# Design review: a nanobody against a Phnomibacter alpha/beta hydrolase

Target, an alpha/beta hydrolase from Phnomibacter: MHPIEWTMPDAGETLPQYAARLAAQIQHPQPILLGVSFGGMLATEISRIMPVQQTIIISSCKCKQELPAWMRTAGKLRLHKIIPYWMVTQFSSLNKYIFDTQSKAEDPYIKQMMLKDTHHLFVKRAVNMILTWQAQTPAHNIMHIHGRADKLLLPKRVQANYWLNDAGHFMIWNRADEVSQYINAILDSLVKG

Starting nanobody, numbered sequentially along the chain: QVQLQESGGGLVQAGGSLRLSCAKSGRSRSAIVVGWFRQAPGKEREFVAAINWINGDTNYADSVKGRFTILRDKGMNTAYLQMNSLEPEDTAVYYCAADYLEDIDNYEYDFWGQGTQVTVSS

In silico complex, binder last:
Amino acid sequence: MHPIEWTMPDAGETLPQYAARLAAQIQHPQPILLGVSFGGMLATEISRIMPVQQTIIISSCKCKQELPAWMRTAGKLRLHKIIPYWMVTQFSSLNKYIFDTQSKAEDPYIKQMMLKDTHHLFVKRAVNMILTWQAQTPAHNIMHIHGRADKLLLPKRVQANYWLNDAGHFMIWNRADEVSQYINAILDSLVKG
Amino acid sequence: QVQLQESGGGLVQAGGSLRLSCAKSGRSRSAIVVGWFRQAPGKEREFVAAINWINGDTNYADSVKGRFTILRDKGMNTAYLQMNSLEPEDTAVYYCAADYLEDIDNYEYDFWGQGTQVTVSS
């Protein structure tokens, strides 16, 4: 299992454009993709442009309709271009929590992706990509794991396949064992037969 | 190789109780759904109860609600079916089943036990 190396997004780069650049790192003809939060949106967009065996997303969205209304409105009003750096730190908590080693996920790939440091510029450009995301329909072949208490990406807006009760957006950290059990079940279902 | 092992069946008088056990082993340990089905002689196999191993959500057939309880012990990799207020109509072979992913369309689970006989006498 090979983590995708994060490169700095270009100024003004859209989520599909960034996904295409990162997809060039993938050597497998039909990989299994795994992404958390922004990484899940990115994995979703990679799934639109290449064959994948299975995409698994955690605490994430599959299209812009699954974003909270305020995020869609902020992008429509171009608020992403005037967001101060202190507001960017609110979104960087997603990446900071990803690097939290509280997680005991059984899959080393998830842990390794989450331990990378996150540059403030990266977060700003990632927020821009989320707020301007135009995908209207979800990509195919997505298994989505989500928390019923997620306050950032609202349960009422997402159509997840698997849920954790009383779990928030950062469940990959504080409910890592349960999340890993869902991931392992999905992976085992693929090698069956 | 045995993936699900049932135990706890037997003969009980009407109004009595039994507790069935189902131990997950091998590849079934990662299954997220564990359920119980039953089949009386000459009848179709029918759903009894299921539990999501991860989040603990349960589902019951109407005929057993309030009388049967499905439980799990993650540490022992074992599911239980507590059957109270048993009636002669509950007489059947009870099968434990497990599935990697929840499939409610046709109840074709990935793993099945051998079955254990439950007989309720009047």
């Amino acid at each position: 299992m090979h983590p995708i190396e994060w490169t700095m997004p270009d100024a003004g780069e859209t989520l599909p454009q960034y996904a295409a650049r990162l997809a060039a790192q993938i050597q497998h003809p039909q990989p299994i993709l795994l992404g958390v939060s922004f990484g899940g949106m990115l994995a979703t967009e990679i799934s639109r442009i290449m064959p994948v065996q299975q995409t698994i997303i955690i605490s994430s969205c599959k299209c812009k309709q699954e974003l909270p209304a305020w995020m869609r409105t902020a992008g429509k009003l171009r608020l992403h271009k005037i967001i101060p750096y202190w507001m960017v730190t609110q979104f960087s908590s997603l990446n900071k929590y990803i690097f939290d080693t509280q997680s005991k996920a059984e899959d080393p790939y998830i842990k390794q992706m989450m331990l990378k440091d996150t540059h403030h510029l990266f977060v700003k450009r990632a927020v821009n990509m989320i707020l301007t995301w135009q995908a209207q329909t979800p990509a195919h072949n997505i298994m989505h794991i989500h928390g019923r208490a997620d306050k950032l990406l609202l349960p009422k807006r997402v159509q997840a396949n698997y849920w954790l009760n009383d779990a928030g957006h950062f469940m990959i950290w504080n409910r890592a064992d349960e999340v890993s059990q869902y991931i392992n079940a999905i992976l085992d279902s693929l090698v069956k037969g | 190789q045995v993936q699900l092992q049932e135990s706890g069946g037997g003969l009980v008088q009407a109004g009595g109780s039994l507790r069935l056990s189902c131990a997950k082993s091998g590849r079934s340990r990662s299954a997220i759904v564990v359920g119980w089905f039953r089949q009386a002689p000459g009848k179709e196999r029918e759903f009894v109860a299921a539990i999501n191993w991860i989040n603990g959500d349960t589902n019951y057939a109407d005929s057993v609600k309030g009388r049967f309880t499905i439980l799990r012990d993650k540490g022992m990799n074992t599911a239980y079916l507590q059957m109270n207020s048993l009636e002669p109509e509950d007489t059947a072979v009870y099968y434990c089943a497990a599935d990697y992913l929840e499939d409610i369309d046709n109840y074709e689970y990935d793993f099945w036990g051998q079955g254990t006989q439950v007989t309720v006498s009047s």

All structures and binding outcomes described here were computed, and none was measured.

## 1. Asn55Tyr + Tyr100Phe

Asn55Tyr + Tyr100Phe ranked far worse than the starting nanobody, which remained the reference. In the binder's CDR2, Asn55 had hydrogen-bonded to the target's Trp163 backbone and to Tyr182. In CDR3, Tyr100 had rested against the target's helical Asp188 and Ser189.

The variant could not be placed reliably on the target, so its contacts were unknown. A ring at 55 may have been too bulky, or the hydroxyl at 100 may have suited its polar neighbours.

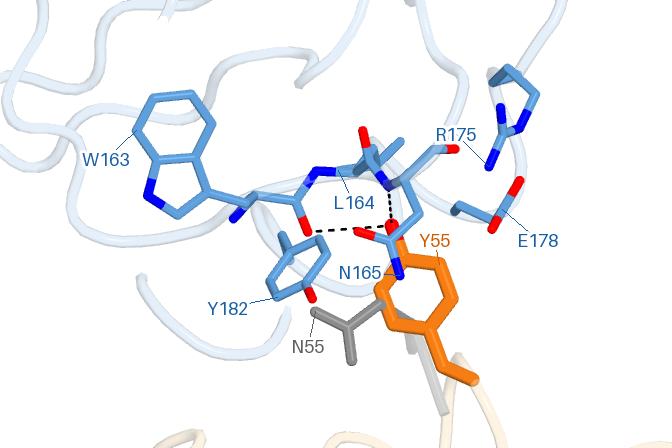
Asn55Tyr near target Trp163, Asn165 and Tyr182, with the old side chain in gray, the new one in orange and target residues in blue. Only one of the repeated predictions is pictured each time, with dashes for its possible hydrogen bonds; the text goes by what most predictions agree on, which may be fewer bonds.

## 2. Tyr100Phe + Leu101Tyr

Predicted affinity fell with Tyr100Phe + Leu101Tyr. The binder's Leu101 had packed against the target's Tyr162, Ile186 and Ser189, a partly hydrophobic patch between a strand and a helix. Tyrosine put a larger, more rigid group there, while its CDR3 neighbour again lost its hydroxyl. No dependable binding geometry emerged, and either mutation could have been responsible.

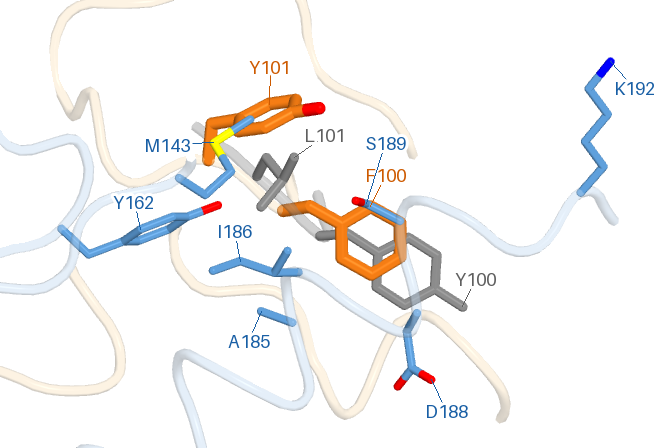
Tyr100Phe + Leu101Tyr beside target Tyr162, Ile186, Asp188 and Ser189.

## 3. Ile54Leu + Leu101Ala

Ile54Leu + Leu101Ala was inferior to the reference by the score. Ile54, in the binder's CDR2, had lain against Glu178, Gln181 and Tyr182 on the target helix. Leucine kept the size and hydrophobicity but moved the branch point outward, which may have spoiled the fit. Alanine removed most of the side chain at 101. With the modelled placement uncertain, the two effects could not be separated.

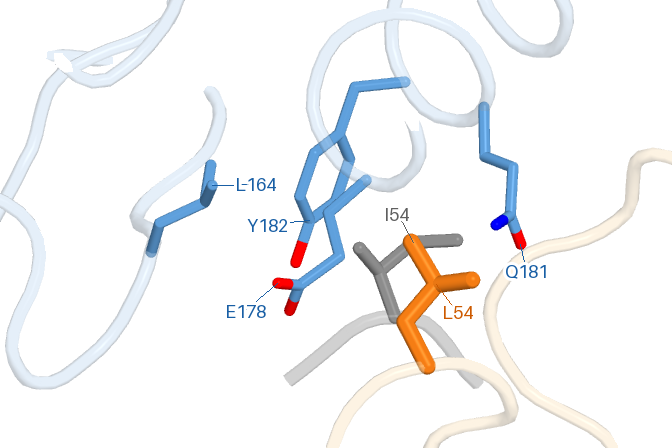
Ile54Leu facing target Glu178, Gln181 and Tyr182.

## 4. Tyr100Asp + Leu101Phe

Tyr100Asp + Leu101Phe was predicted to impair binding severely, and it yielded no credible complex. Aspartate removed the binder's ring from the target's Asp188 and Ser189 and would have brought a negative charge close to Asp188. Lost packing and repulsion were plausible causes, although phenylalanine may also have crowded the space beside the target's Tyr162 and Ile186.

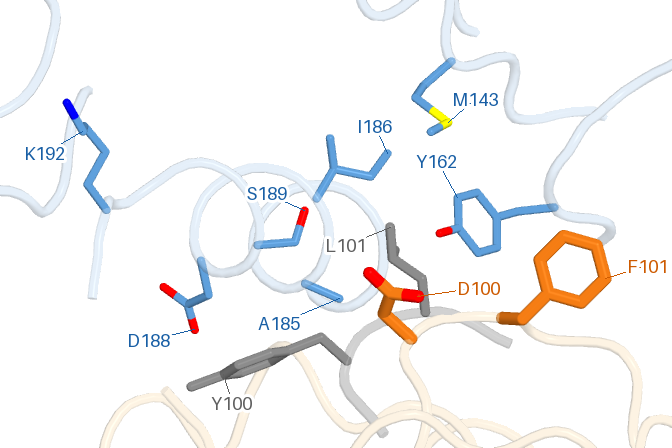
Tyr100Asp + Leu101Phe near target Tyr162, Ile186, Asp188 and Ser189.

## 5. Arg27Lys + Ile54Asp

With Arg27Lys + Ile54Asp, predicted affinity dropped sharply. The binder's Arg27, in CDR1, had only grazed the target's terminal Lys192 and Gly193, and lysine preserved its charge. Aspartate at 54 was the more drastic mutation, replacing a hydrophobic contact with an acid near the target's Glu178. That made it the likelier cause, but no trustworthy pose was available to check this.

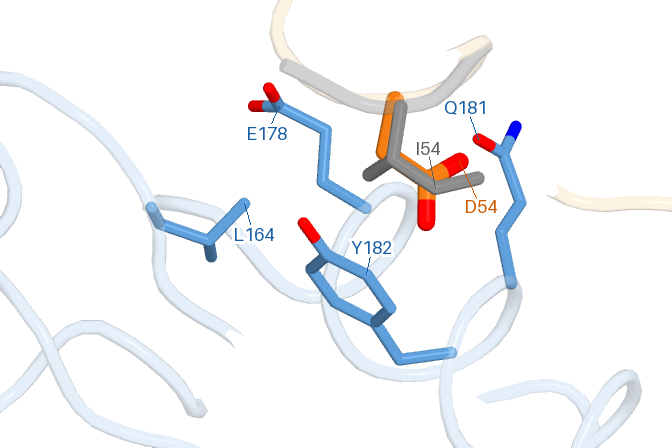
Ile54Asp laid onto the earlier design's pose, by target Glu178, Gln181 and Tyr182.

## 6. Ser30Pro + Leu101Lys

Ser30Pro + Leu101Lys ranked much worse than the reference, and its position on the target was unresolved. The binder's Ser30, in CDR1, had hydrogen-bonded to the target's Asp188. Proline could not donate such a bond and would have constrained the loop. Lysine meanwhile put a flexible, charged chain where leucine had met the target's Tyr162 and Ile186. This pairing alone could not show which mattered more.

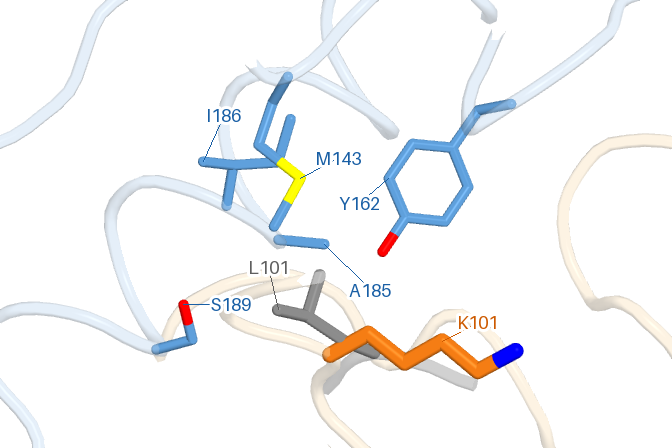
Leu101Lys overlaid on the earlier design's pose, with target Tyr162, Ile186 and Ser189.

## 7. Ile54Trp + Asp110Tyr

Ile54Trp + Asp110Tyr was expected to reduce affinity greatly. Tryptophan may have been too large for the spot that isoleucine had filled against the target helix. Tyrosine at 110, in the binder's CDR3, removed the charge behind a salt bridge with the target's Lys192. Both explanations remained inferences, because the variant found no convincing placement.

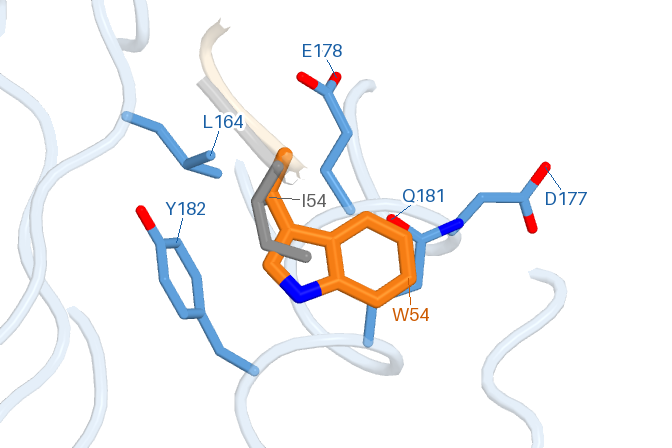
Ile54Trp superimposed on the earlier design's pose, near target Glu178, Gln181 and Tyr182.

## 8. Leu101Lys + Glu102Asp

Leu101Lys + Glu102Asp ranked better and became the reference. The binder's Glu102, in CDR3, had made only marginal contact with the target's Tyr162. The shorter aspartate packed against that ring and hydrogen-bonded to the target's Trp163 backbone and Tyr182, apparently holding its carboxylate at a more suitable distance. Lys101 gave up leucine's packing and merely brushed Tyr162.

Elsewhere, the binder's Arg27 gained hydrogen bonds to the backbone of target Asp188 and Val191, and the Tyr100 backbone bonded to target Tyr162. The binder's Asn55 lost its bond to Tyr182. The contacts pointed toward Asp102, though neither mutation was tested alone. Lysine was evidently tolerable at 101 in this setting, which cast more suspicion on the proline in variant 6.

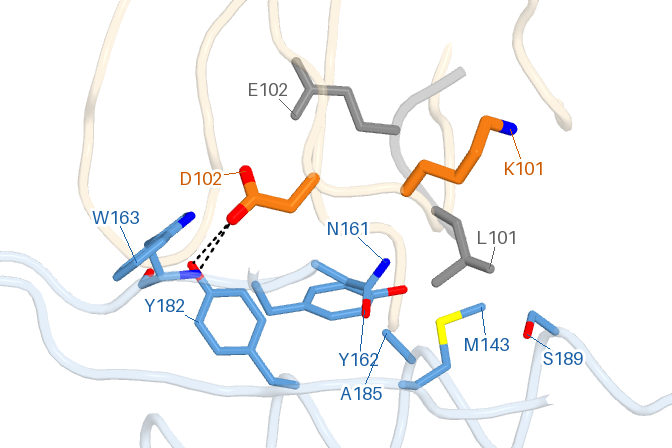
Leu101Lys + Glu102Asp with target Tyr162, Trp163 and Tyr182.

## 9. Asp57Ala + Asp102Phe

Asp57Ala + Asp102Phe was far inferior to the new reference by the score. The binder's Asp57, in CDR2, had hydrogen-bonded to Asn165 in a target loop, and Asp102 had engaged the target's Trp163 backbone and Tyr182. Neither replacement side chain could make those bonds, and phenylalanine added bulk. No reliable pose resulted, consistent with the loss of polar anchoring at one or both positions.

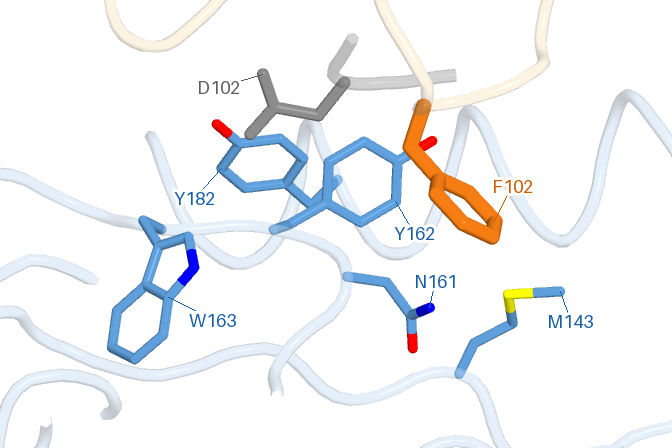
Asp102Phe beside target Tyr162, Trp163 and Tyr182.

## 10. Arg27Gln + Asn52Leu

Arg27Gln + Asn52Leu left predicted affinity about level, and the reference was retained. Glutamine lost arginine's hydrogen bonds to the backbone of target Asp188 and Val191, keeping only a light touch on Val191 and Lys192. The binder's Asn52, in CDR2, had scarcely reached the target's Tyr182, and leucine made no lasting contact.

The binder's Asn55 gained a bond to the target's Asn165 backbone. Either this offset the loss, or the Arg27 bonds had contributed little.

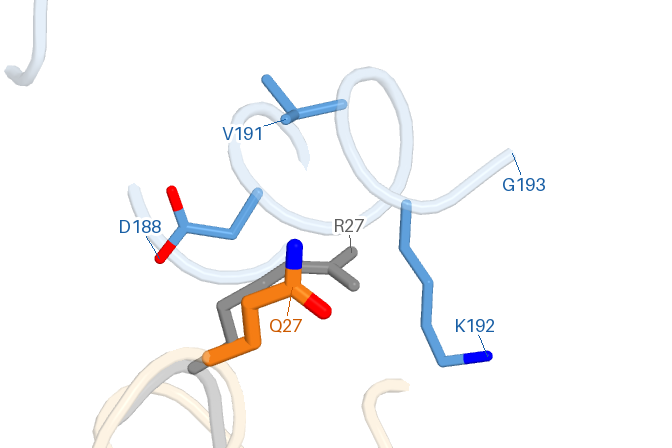
Arg27Gln near target Asp188, Val191 and Lys192.

## 11. Asn52Ser + Asn55Gln

Asn52Ser + Asn55Gln ranked about the same as the reference and was not kept. Serine at 52 had no persistent contact with the target. At 55, asparagine had packed against the target's Asn165, and the longer glutamine reached Leu164 as well. The binder's Asp57 lost its hydrogen bond to Asn165.

That bond thus appeared dispensable here, suggesting that Asp102Phe had been the more damaging mutation in variant 9.

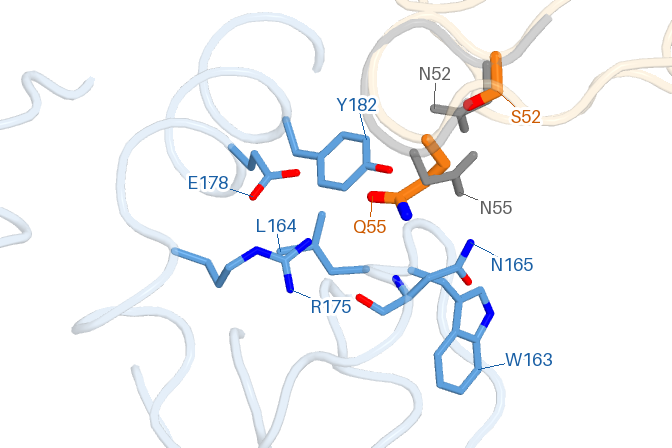
Asn52Ser + Asn55Gln near target Leu164, Asn165 and Tyr182.

## 12. Ile54Val + Tyr100Trp

Predicted affinity rose with Ile54Val + Tyr100Trp, and both mutations were carried forward in a new reference. The binder's Val54 met the same target residues as isoleucine had: Glu178, Gln181 and Tyr182. Trp100 likewise kept the packing on target Ala185, Asp188 and Ser189, and the backbone hydrogen bond to Tyr162. The backbone of the binder's Asn55 gained a bond to target Asn165.

With the partners of both mutated residues unchanged, contacts did little to explain the gain. The broader indole may have covered the helix more fully. Valine, unlike the leucine, aspartate and tryptophan tried earlier, preserved isoleucine's branching next to the backbone.

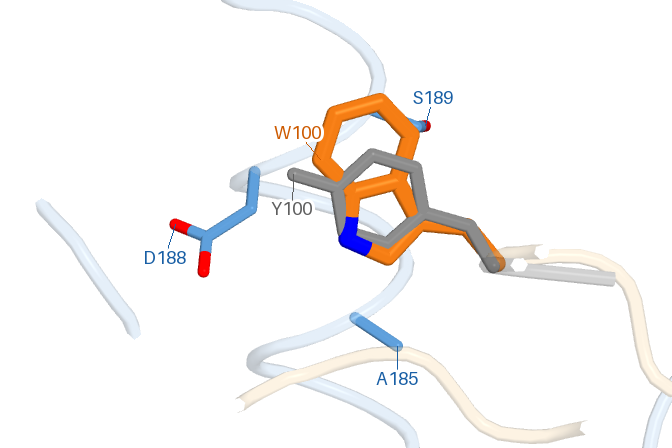
Tyr100Trp against target Ala185, Asp188 and Ser189.

## 13. Arg27Ser + Asp102Tyr

Arg27Ser + Asp102Tyr was predicted to impair binding. The binder's Ser27 lost arginine's bonds to the target backbone and made no stable contact. Tyr102 gave up aspartate's packing on target Tyr162 and its bond to the Trp163 backbone, only skimming Asn161 and Tyr162. New contacts with the target's Lys192, through Trp100 packing and an Asp110 salt bridge, did not make up the difference.

Since variant 10 had shed the Arg27 bonds at no clear cost, the ring at 102 was the more probable cause.

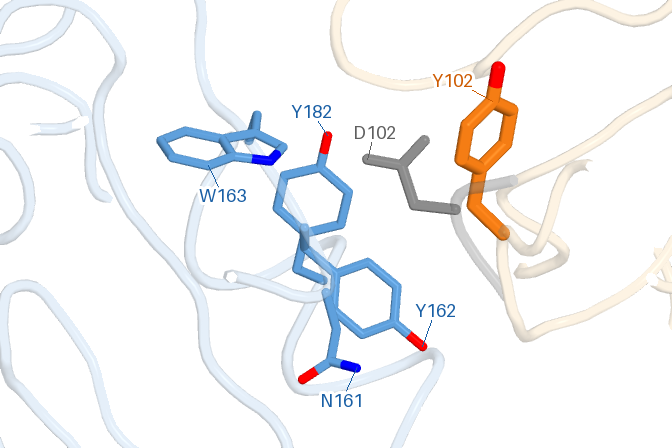
Asp102Tyr next to target Asn161, Tyr162 and Trp163.

## 14. Ser30Glu + Trp100Phe

Ser30Glu + Trp100Phe ranked worse than the reference. The binder's Glu30 still packed against the target's Asp188 and formed a salt bridge with target Lys104, but it exchanged serine's hydrogen bond to Asp188 for a close approach of two negative charges. Phe100 kept tryptophan's partners with a smaller ring, and the binder's Asp102 lost its bond to the target's Trp163 backbone.

Repulsion, reduced coverage of the helix or both could have accounted for the decline. Every variant carrying Phe100 had ranked worse, though always with a second mutation.

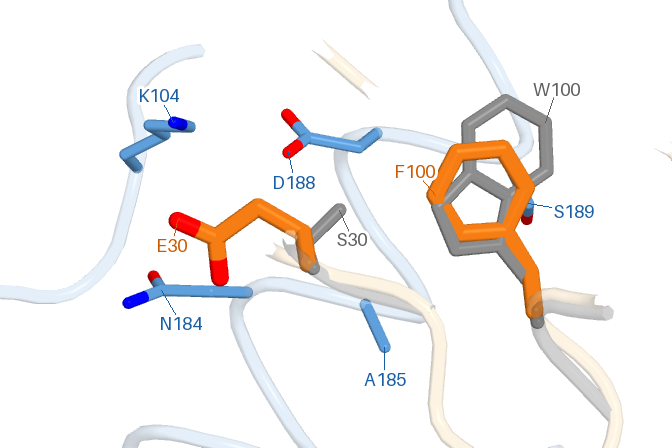
Ser30Glu + Trp100Phe with target Lys104, Ala185, Asp188 and Ser189.

## 15. Ile32Val + Asn55Gly

Ile32Val + Asn55Gly was expected to enhance affinity, and it replaced the reference. In the binder's CDR1, Val32 kept isoleucine's packing on target Tyr162 and Tyr182 but no longer reached Ala185. Gly55 made no sustained contact, giving up asparagine's bonds to the target's Trp163 backbone and Asn165. Meanwhile, the binder's Asp102 packed against target Tyr182 and regained a hydrogen bond to it, which had lapsed since variant 8.

Trimming one or both side chains may have let Asp102 settle closer. The result also suggested that any harm from Tyr55 in variant 1 had come from bulk rather than lost hydrogen bonds.

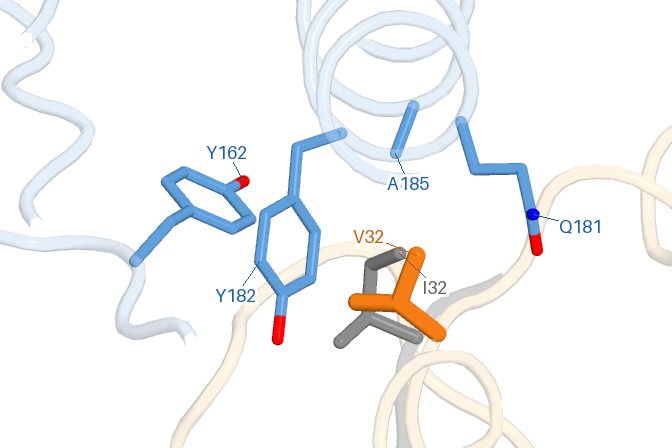
Ile32Val beside target Tyr162, Tyr182 and Ala185.

## The best design

Variant 15 was the best overall and ranked far better than the starting nanobody, with moderate confidence in its predicted interface. It carried Ile32Val + Ile54Val + Asn55Gly + Tyr100Trp + Leu101Lys + Glu102Asp.

Final sequence: QVQLQESGGGLVQAGGSLRLSCAKSGRSRSAVVVGWFRQAPGKEREFVAAINWVGGDTNYADSVKGRFTILRDKGMNTAYLQMNSLEPEDTAVYYCAADWKDDIDNYEYDFWGQGTQVTVSS

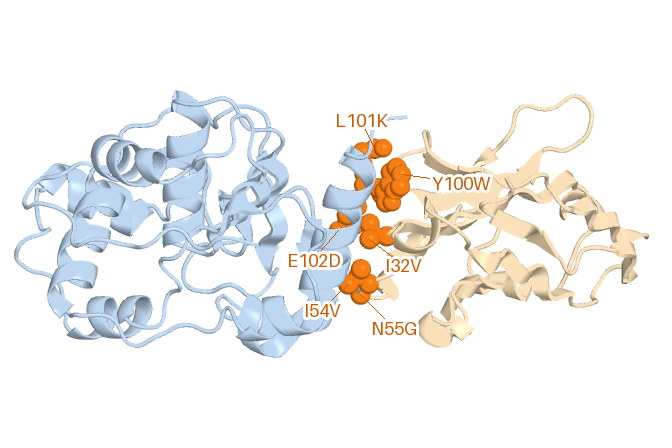
The whole final complex, with the target in pale blue, the binder in pale orange and side chains that differ from the start as orange spheres.

## What the target wants from a binder

The predictions favored a binder that covered the target helix from Glu178 to Ser189 and the adjacent strand at Tyr162 and Trp163. Mutations always came in pairs, so each preference was an inference.

At binder position 102, a short acidic side chain did best, bonding to the target's Trp163 backbone and Tyr182. Position 100 favored tryptophan over the target's Ala185, Asp188 and Ser189. Compact, branched valines suited position 32, against target Tyr162 and Tyr182, and position 54, against Glu178, Gln181 and Tyr182. Position 30 appeared to need a small hydrogen-bond donor for target Asp188.

Binder position 55 needed no side chain, and 101 accepted lysine alongside Asp102. Arg27, Asn52 and Asp57 all made hydrogen bonds in the final model, although earlier variants had done without these at little predicted cost.

The predictions argued against acidic binder residues at 30, 54 and 100, where they would face the target's Asp188 or Glu178. Aromatic rings at 54, 55, 101 and 102, leucine at 54, phenylalanine at 100 and proline at 30 also appeared only in variants that ranked worse.